Researcher: The target is a HEAT repeat domain-containing protein from Gemmataceae.

Target sequence: MARRVSVHLAAGWLLVAGLVYLGSTPEAVRAAQLKEAKKYTEQLKSARTSKEKVVALQELGRLAVIQKALVAEALPYIYKALEDKDPEVRGAAAHCLGQCDEPAEKVVPLLHTLLKDEKQPEVVRIGAARGLAAMGVQAKAALPTLRNIAKNADKKDRLGKEAKQAAKAIASLIKDSK

Starting binder sequence: DEEIKKIKKIAKKAIKKLKKVKKSPNPDETLKFFLIQILYFALIELVEYGEYYEASKLKKEIKELEQ

Folding the sequences together gives this model.
């Protein structure tokens, strides 16, 4: 699979340079971001396929990292996607929601419940682990669960690897805050 | 990993330039805005790589620099 990160970061530099040379304004950039947010909100709301829903959730998550206000209209549909029939959608929704800067007392229990549920498909539990990791110190309550999953996992278990990374990050951030 | 090192290097360069812009007597607000956008792109990439500790540290720095 092509290395997505290198392509996106390089594209980000070229985009910024192009916008400056073309005389773009901060207001124009924000308008474009809002238009993208509306596009992916509608796609999540009305998509015919799970792949379209997953793409929308991934893009809304990225927009939320930039500014949570961009995804405010999408939030009800992101929460609904946690209950989607397709586990790929549920996993993407869990990861997305962790990036939305929603109240921890609301989101952490939802993601922690998904993480603990061994009947959930691996992709859902991975999405929950990633969402909790993105929340950092606020996800402290899930740290014992993440550590237990990492400890009990087989060597090549993807969920085990994600749980280990999430636990390490959260623990390190807690230590830094003391 | 080589990609994570590149992301961190780009973020460090943008932070350094942003601090310089903020110290200017007449800061270029447009340049400040676009440098912050570069930092958010770097943040997004760190999250995609599972670098949650570094991502959280960068997010805190961005918030401080936006002031």
């Amino acid at each position: 699979m092509a290395r997505r990160v290198s392509v996106h970061l390089a594209a980000g530099w070229l985009l910024v340079a192009g916008l400056v040379y073309l005389g773009s304004t901060p207001e124009a950039v924000r308008a474009a971001q809002l238009k993208e947010a509306k596009k992916y909100t509608e796609q999540l709301k009305s998509a015919r396929t799970s792949k379209e829903k997953v793409v929308a959730l991934q893009e809304l998550g990225r927009l939320a990292v930039i500014q949570k206000a961009l995804v405010a209209e999408a939030l009800p549909y992101i929460y609904k996607a946690l209950e989607d029939k397709d586990p790929e959608v549920r996993g993407a929704a869990a990861h997305c929601l962790g990036q939305c800067d929603e109240p921890a007392e609301k989101v952490v229990p939802l993601l922690h419940t998904l993480l603990k549920d061994e009947k959930q498909p691996e992709v859902v539990r991975i999405g929950a682990a990633r969402g909790l990791a993105a929340m950092g110190v606020q996800a402290k309550a899930a740290l014992p669960t993440l550590r237990n999953i990492a400890k009990n996992a087989d060597k090549k278990d993807r969920l085990g690897k994600e749980a280990k990374q999430a636990a390490k990050a959260i623990a390190s951030l807690i230590k830094d805050s003391k | 990993d080589e990609e994570i090192k590149k992301i961190k290097k780009i973020a460090k360069k943008a932070i350094k330039k942003l601090k310089k812009v903020k110290k200017s007597p007449n800061p270029d607000e447009t340049l400040k805005f676009f440098l912050i956008q570069i930092l958010y792109f770097a943040l997004i990439e760190l999250v995609e790589y599972g670098e949650y500790y570094e991502a959280s540290k960068l997010k805190k720095e961005i918030k401080e620099l936006e002031q």

Modeller: All structures and outcomes here are a model's predictions of the interface, not laboratory measurements.

Researcher: The first variant is Y40→K in the binder's second helix, where the tyrosine rests against target V65 and I66. What happens?

Modeller: It comes out ahead in the prediction and becomes the working design. The lysine still lies against target I66 and adds a hydrogen bond to its backbone. A long, flexible chain can offer both greasy contact and a donor at its tip, which may outweigh having the positive target R30 nearby.

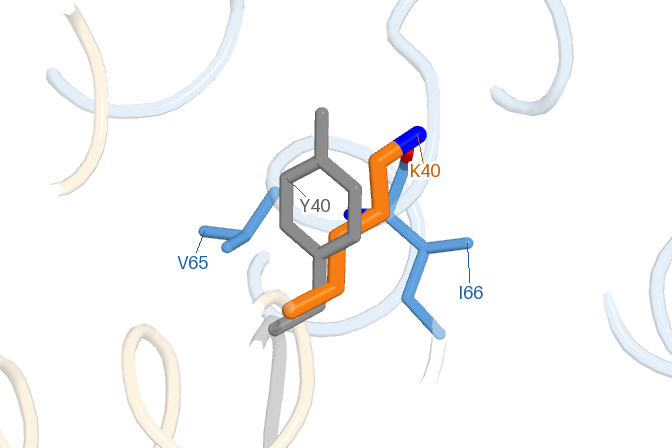
Y40→K beside target V65 and I66, with the old side chain gray, the new one orange and target residues blue. The close-ups each come from a single predicted structure, whose polar contacts are dashed; only those that persist from model to model count as bonds in the text.

Researcher: What about L35→M with F41→L? Both are in the second helix, where L35 has no lasting contact with the target and F41 touches target V5.

Modeller: The pair is expected to hurt, so neither is kept. Neither new side chain settles against the target, and the binder shifts its position. That shift may be the cost, but it can't be assigned to either substitution alone.

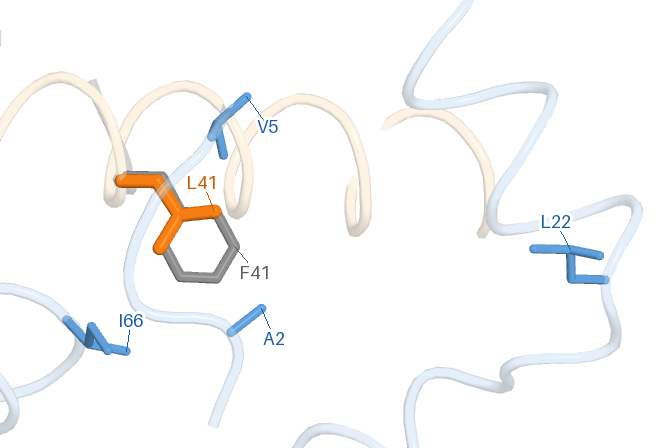
F41→L, shown with target A2, V5, L22 and I66.

Researcher: L31, in the same helix, makes no consistent target contact. How does L31→F fare?

Modeller: It is predicted to bind far more weakly, and the leucine stays. The phenylalanine doesn't engage the target either, so the contacts offer no explanation. One possibility is that the larger ring disturbs the binder's own packing.

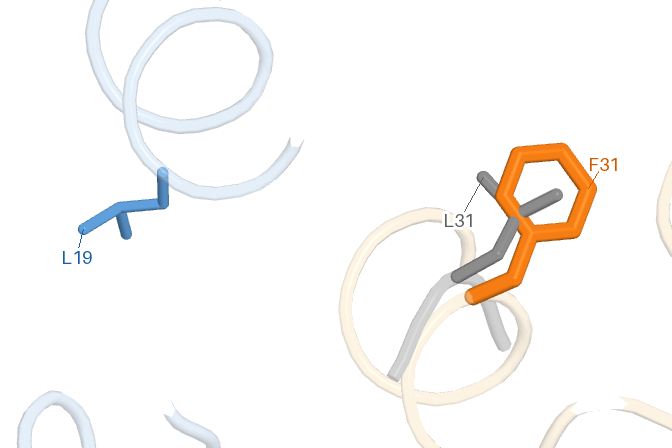
L31→F, shown with target L19.

Researcher: And K6→L in the first helix, where the lysine has no regular partner on the target?

Modeller: The prediction is essentially unchanged, and K6 is retained. The leucine just grazes target L9, while binder E3 and Y49 pick up contact with target V5. These additions seem too peripheral to matter.

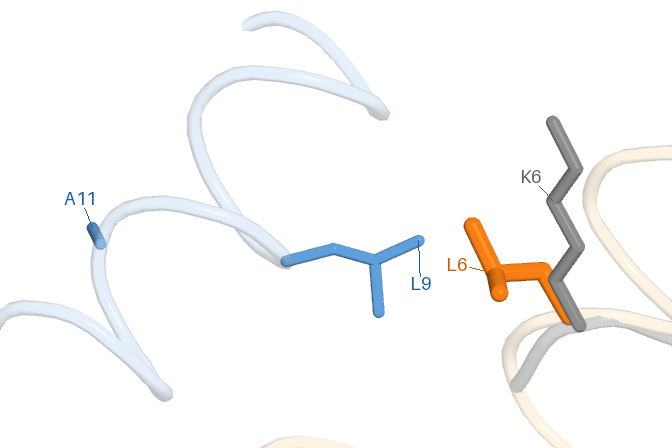
K6→L, shown with target L9 and A11.

Researcher: Binder E48, in the second helix, forms a salt bridge with target R62. What does E48→D do?

Modeller: It comes out level, so the working design keeps glutamate. Aspartate is shorter by one carbon but makes the same salt bridge. The arginine is probably flexible enough to meet either acid.

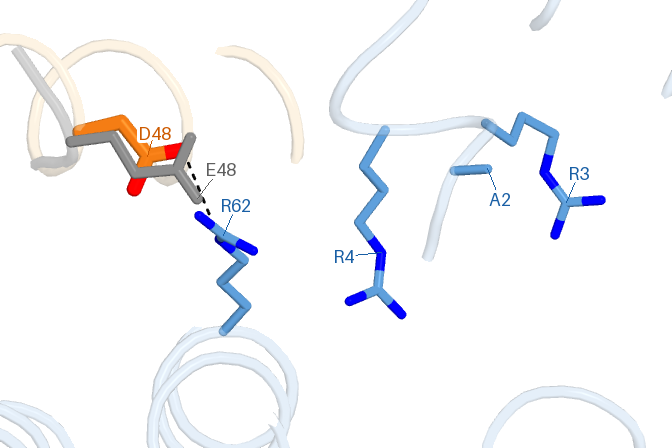
E48→D, shown with target A2, R3, R4 and R62.

Researcher: Take V47→L with S56→N. V47, in the second helix, only brushes target H95 and Q99, and S56, in the third, sits against target L173.

Modeller: This variant is predicted to bind more tightly, and both substitutions join K40 in the working design. The longer leucine reaches target A134. The asparagine keeps the L173 contact and hydrogen-bonds to the backbone of target A133 and G136. Binder K59 also trades its salt bridge with target D101 for a hydrogen bond to the A134 backbone. Closer packing or the new bonds could be responsible, and this variant can't separate them.

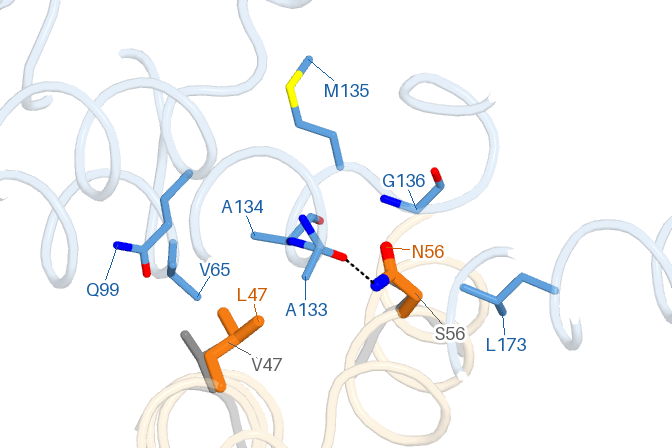
S56→N and V47→L, shown with target V65, Q99, A133, A134, M135, G136 and L173.

Researcher: How about K17→F with K59→R? K17, in the first helix, has no sustained target contact, and K59, in the third, makes that bond to the target A134 backbone.

Modeller: Together they fall far behind in the prediction, and both lysines stay. The phenylalanine meets target L19 and the arginine preserves the backbone bond, so the contacts don't account for the drop. Either substitution, or their combination, could be the cause.

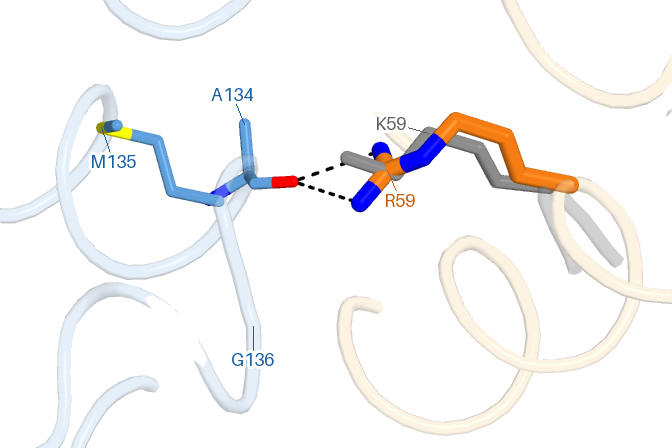
K59→R, shown with target A134, M135 and G136.

Researcher: Consider L43→F with N56→S. Binder L43, in the second helix, leans on target V65, while N56 touches target L173 and bonds to the backbone of A133 and G136.

Modeller: The prediction puts this variant behind, and it is set aside. Phenylalanine still touches V65, and serine keeps L173 but lacks the backbone bonds. Binder I44 loses target I66, and K59 swings back to target D101. New contacts from binder L47 to target Q99 and from binder Y52 to target A166 evidently don't compensate. The ring may crowd its neighbours, though the serine could also contribute.

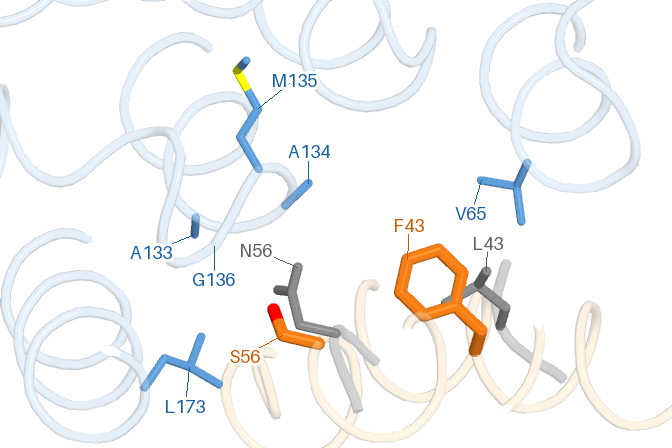
N56→S and L43→F, shown with target V65, A133, A134, M135, G136 and L173.

Researcher: What does K17→Y do alone, given that this lysine holds no target contact?

Modeller: It makes no real difference to the prediction and isn't adopted. The tyrosine finds no lasting partner either. An aromatic ring is therefore tolerated here, which casts some suspicion on K59→R in the earlier pair. Tyrosine isn't phenylalanine, though, so the question stays open.

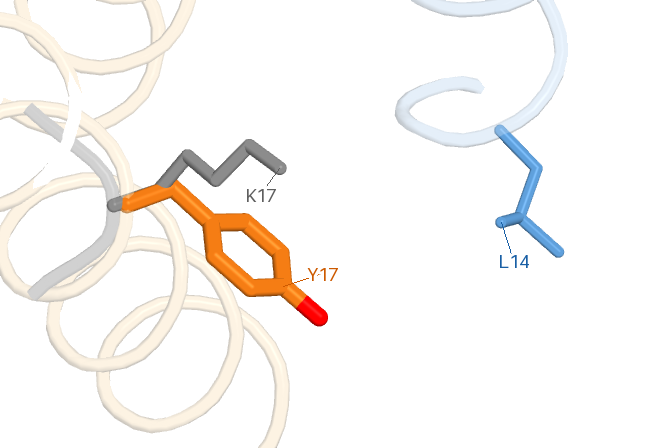
K17→Y, shown with target L14.

Researcher: Next is D1→S with F41→R. D1, at the binder's unstructured tip, has no steady partner, and in the current working design F41 lies against target W13.

Modeller: Predicted binding is about the same, so D1 and F41 remain. Neither new residue holds a contact with the target. Giving up W13 at no visible cost suggests that this ring contact contributes little.

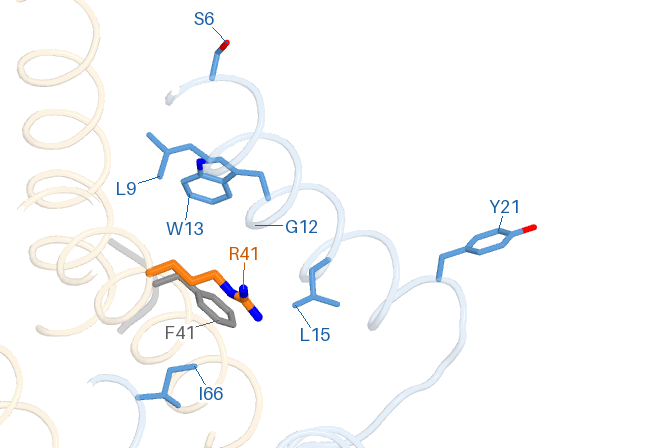
F41→R, shown with target S6, L9, G12, W13, L15, Y21 and I66.

Researcher: What about F34→L with K40→R? Binder F34, in the second helix, covers target P26 and V29, and K40 touches target I66 and bonds to its backbone.

Modeller: They come out even with the working design, which stays as it is. The leucine only skims target V16 and V20, and binder T30 loses target P26. The arginine keeps the hold on I66 and adds a bond to the target V65 backbone, while binder L47 gains contact with V65. Gains and losses may cancel, or both may be minor. Either long, basic side chain appears to suit position 40.

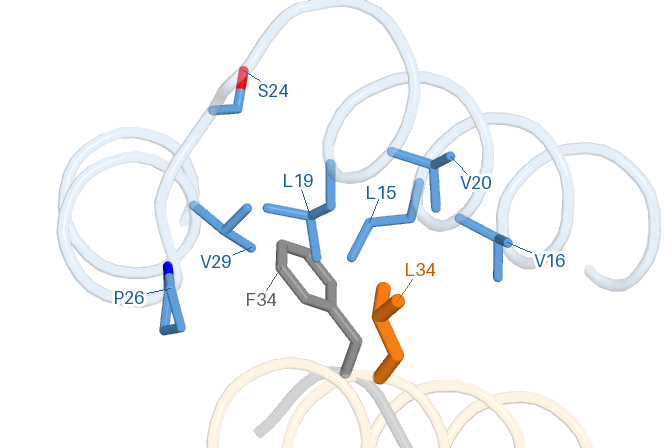
F34→L, shown with target L15, V16, L19, V20, S24, P26 and V29.

Researcher: And N56→S by itself? The asparagine has target L173 and the backbone bonds to A133 and G136.

Modeller: The prediction hardly moves, and N56 is kept. Serine retains L173 without those bonds. Binder K59 returns from target A134 to D101, and binder L47 touches target V65. Since the asparagine's bonds seem dispensable, V47→L probably supplied most of the earlier gain. Likewise, L43→F is the likelier source of the loss when it accompanied this serine.

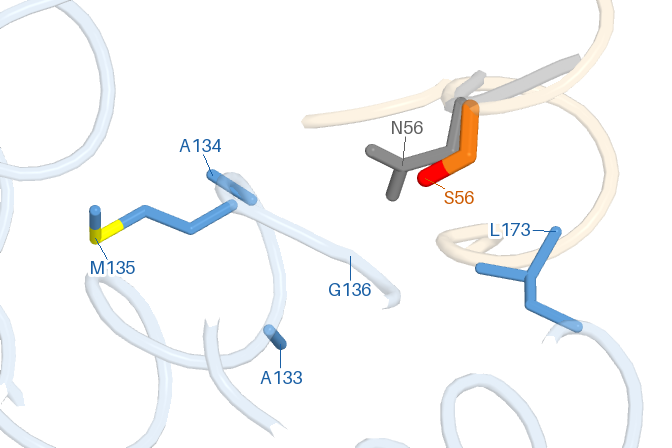
N56→S, shown with target A133, A134, M135, G136 and L173.

Researcher: Suppose F34→L comes with F41→K. Those binder rings sit on target P26 and V29, and on target W13, respectively.

Modeller: That is expected neither to help nor to hurt, and both rings stay. The leucine now meets target Y21. The lysine lies against W13, as does binder E45. Leucine 34 finds different partners in different variants, which suggests that this part of the target is loosely placed in the predictions.

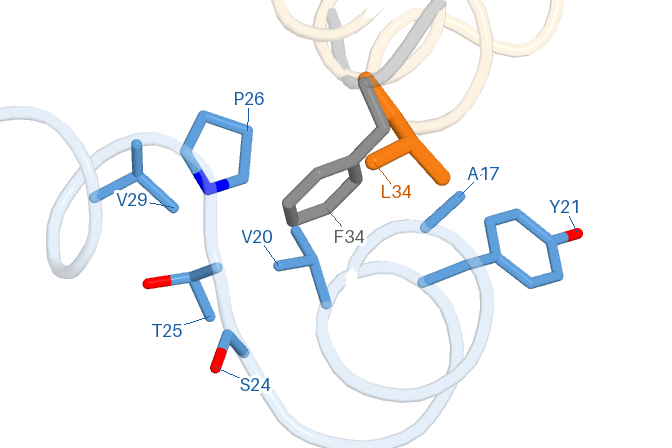
F34→L, shown with target A17, V20, Y21, S24, T25, P26 and V29.

Researcher: How do K17→E and F41→Y compare? Binder K17 is without a target partner, and F41 rests on target W13.

Modeller: The result is a predicted tie, and neither is carried forward. Glutamate makes no lasting contact, and tyrosine touches target L15 and I66 in place of W13. Position 41 has accepted arginine, lysine and tyrosine, so losing the phenylalanine seems an insufficient explanation for the setback with L35→M and F41→L.

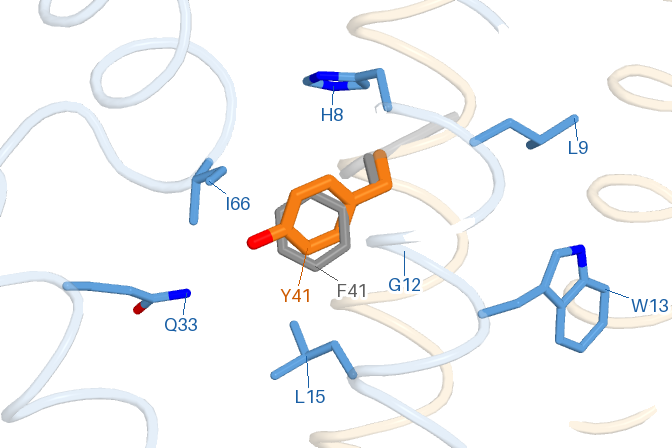
F41→Y, shown with target H8, L9, G12, W13, L15, Q33 and I66.

Researcher: What happens with L43→E, where the binder's leucine lies against target V65?

Modeller: It is predicted to bind about as well, and leucine stays. Glutamate still touches V65, presumably through its carbon stem. Binder K40 gains a bond to the V65 backbone, while binder N56 and K59 lose theirs to target G136 and A134. With a charge tolerated here, the apparent trouble with phenylalanine may be its bulk or shape.

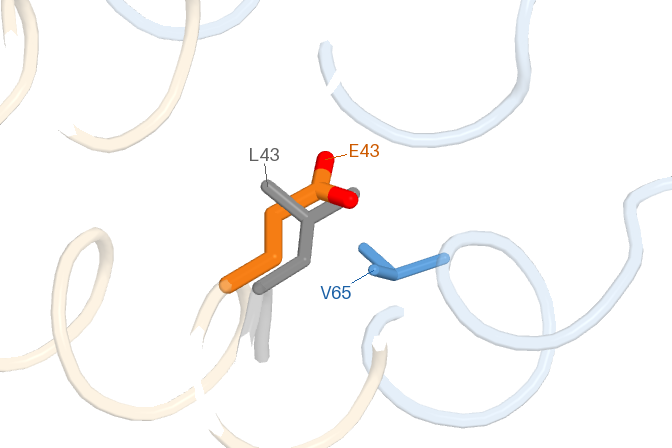
L43→E, shown with target V65.

Researcher: Which design is best overall?

Modeller: The one carrying Y40→K, V47→L and S56→N. It is predicted to bind more tightly than the starting binder, and its interface is modelled with confidence.

Final binder sequence: DEEIKKIKKIAKKAIKKLKKVKKSPNPDETLKFFLIQILKFALIELLEYGEYYEANKLKKEIKELEQ

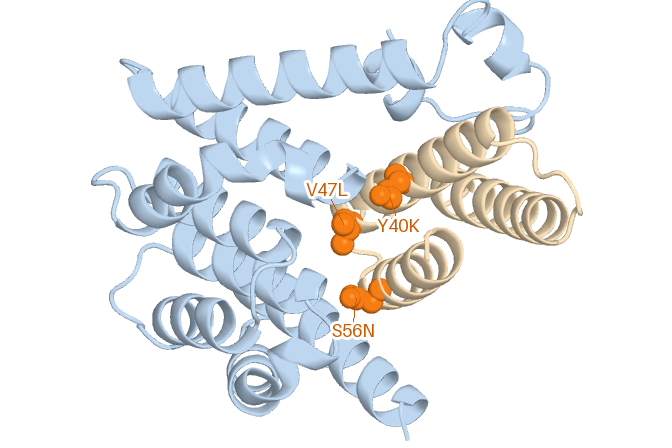
The whole final complex, with the target pale blue, the binder pale orange and the side chains that differ from the start as orange spheres.

Researcher: So what does this target want from a binder?

Modeller: The predictions favor a long, basic side chain at binder position 40 that can bond to the backbone of target I66, and a leucine at 47 reaching target A134. Either acid serves at 48 opposite target R62, and serine or asparagine at 56 beside target L173.

The modelled interface also rests on binder residues that were never varied. F33 covers target P26, V29 and R30, and Q37 hydrogen-bonds to target Q33. I38 meets target W13, and I44 sits against target R62, V65 and I66. In the third helix, Y52 and Y53 combine ring packing with hydrogen bonds to target E162 and D176, and K63 pairs with target D101.

Positions 6, 34 and 41 look fairly permissive. The predictions argue against phenylalanine at 31 and probably at 43, and against the pairs K17→F with K59→R and L35→M with F41→L.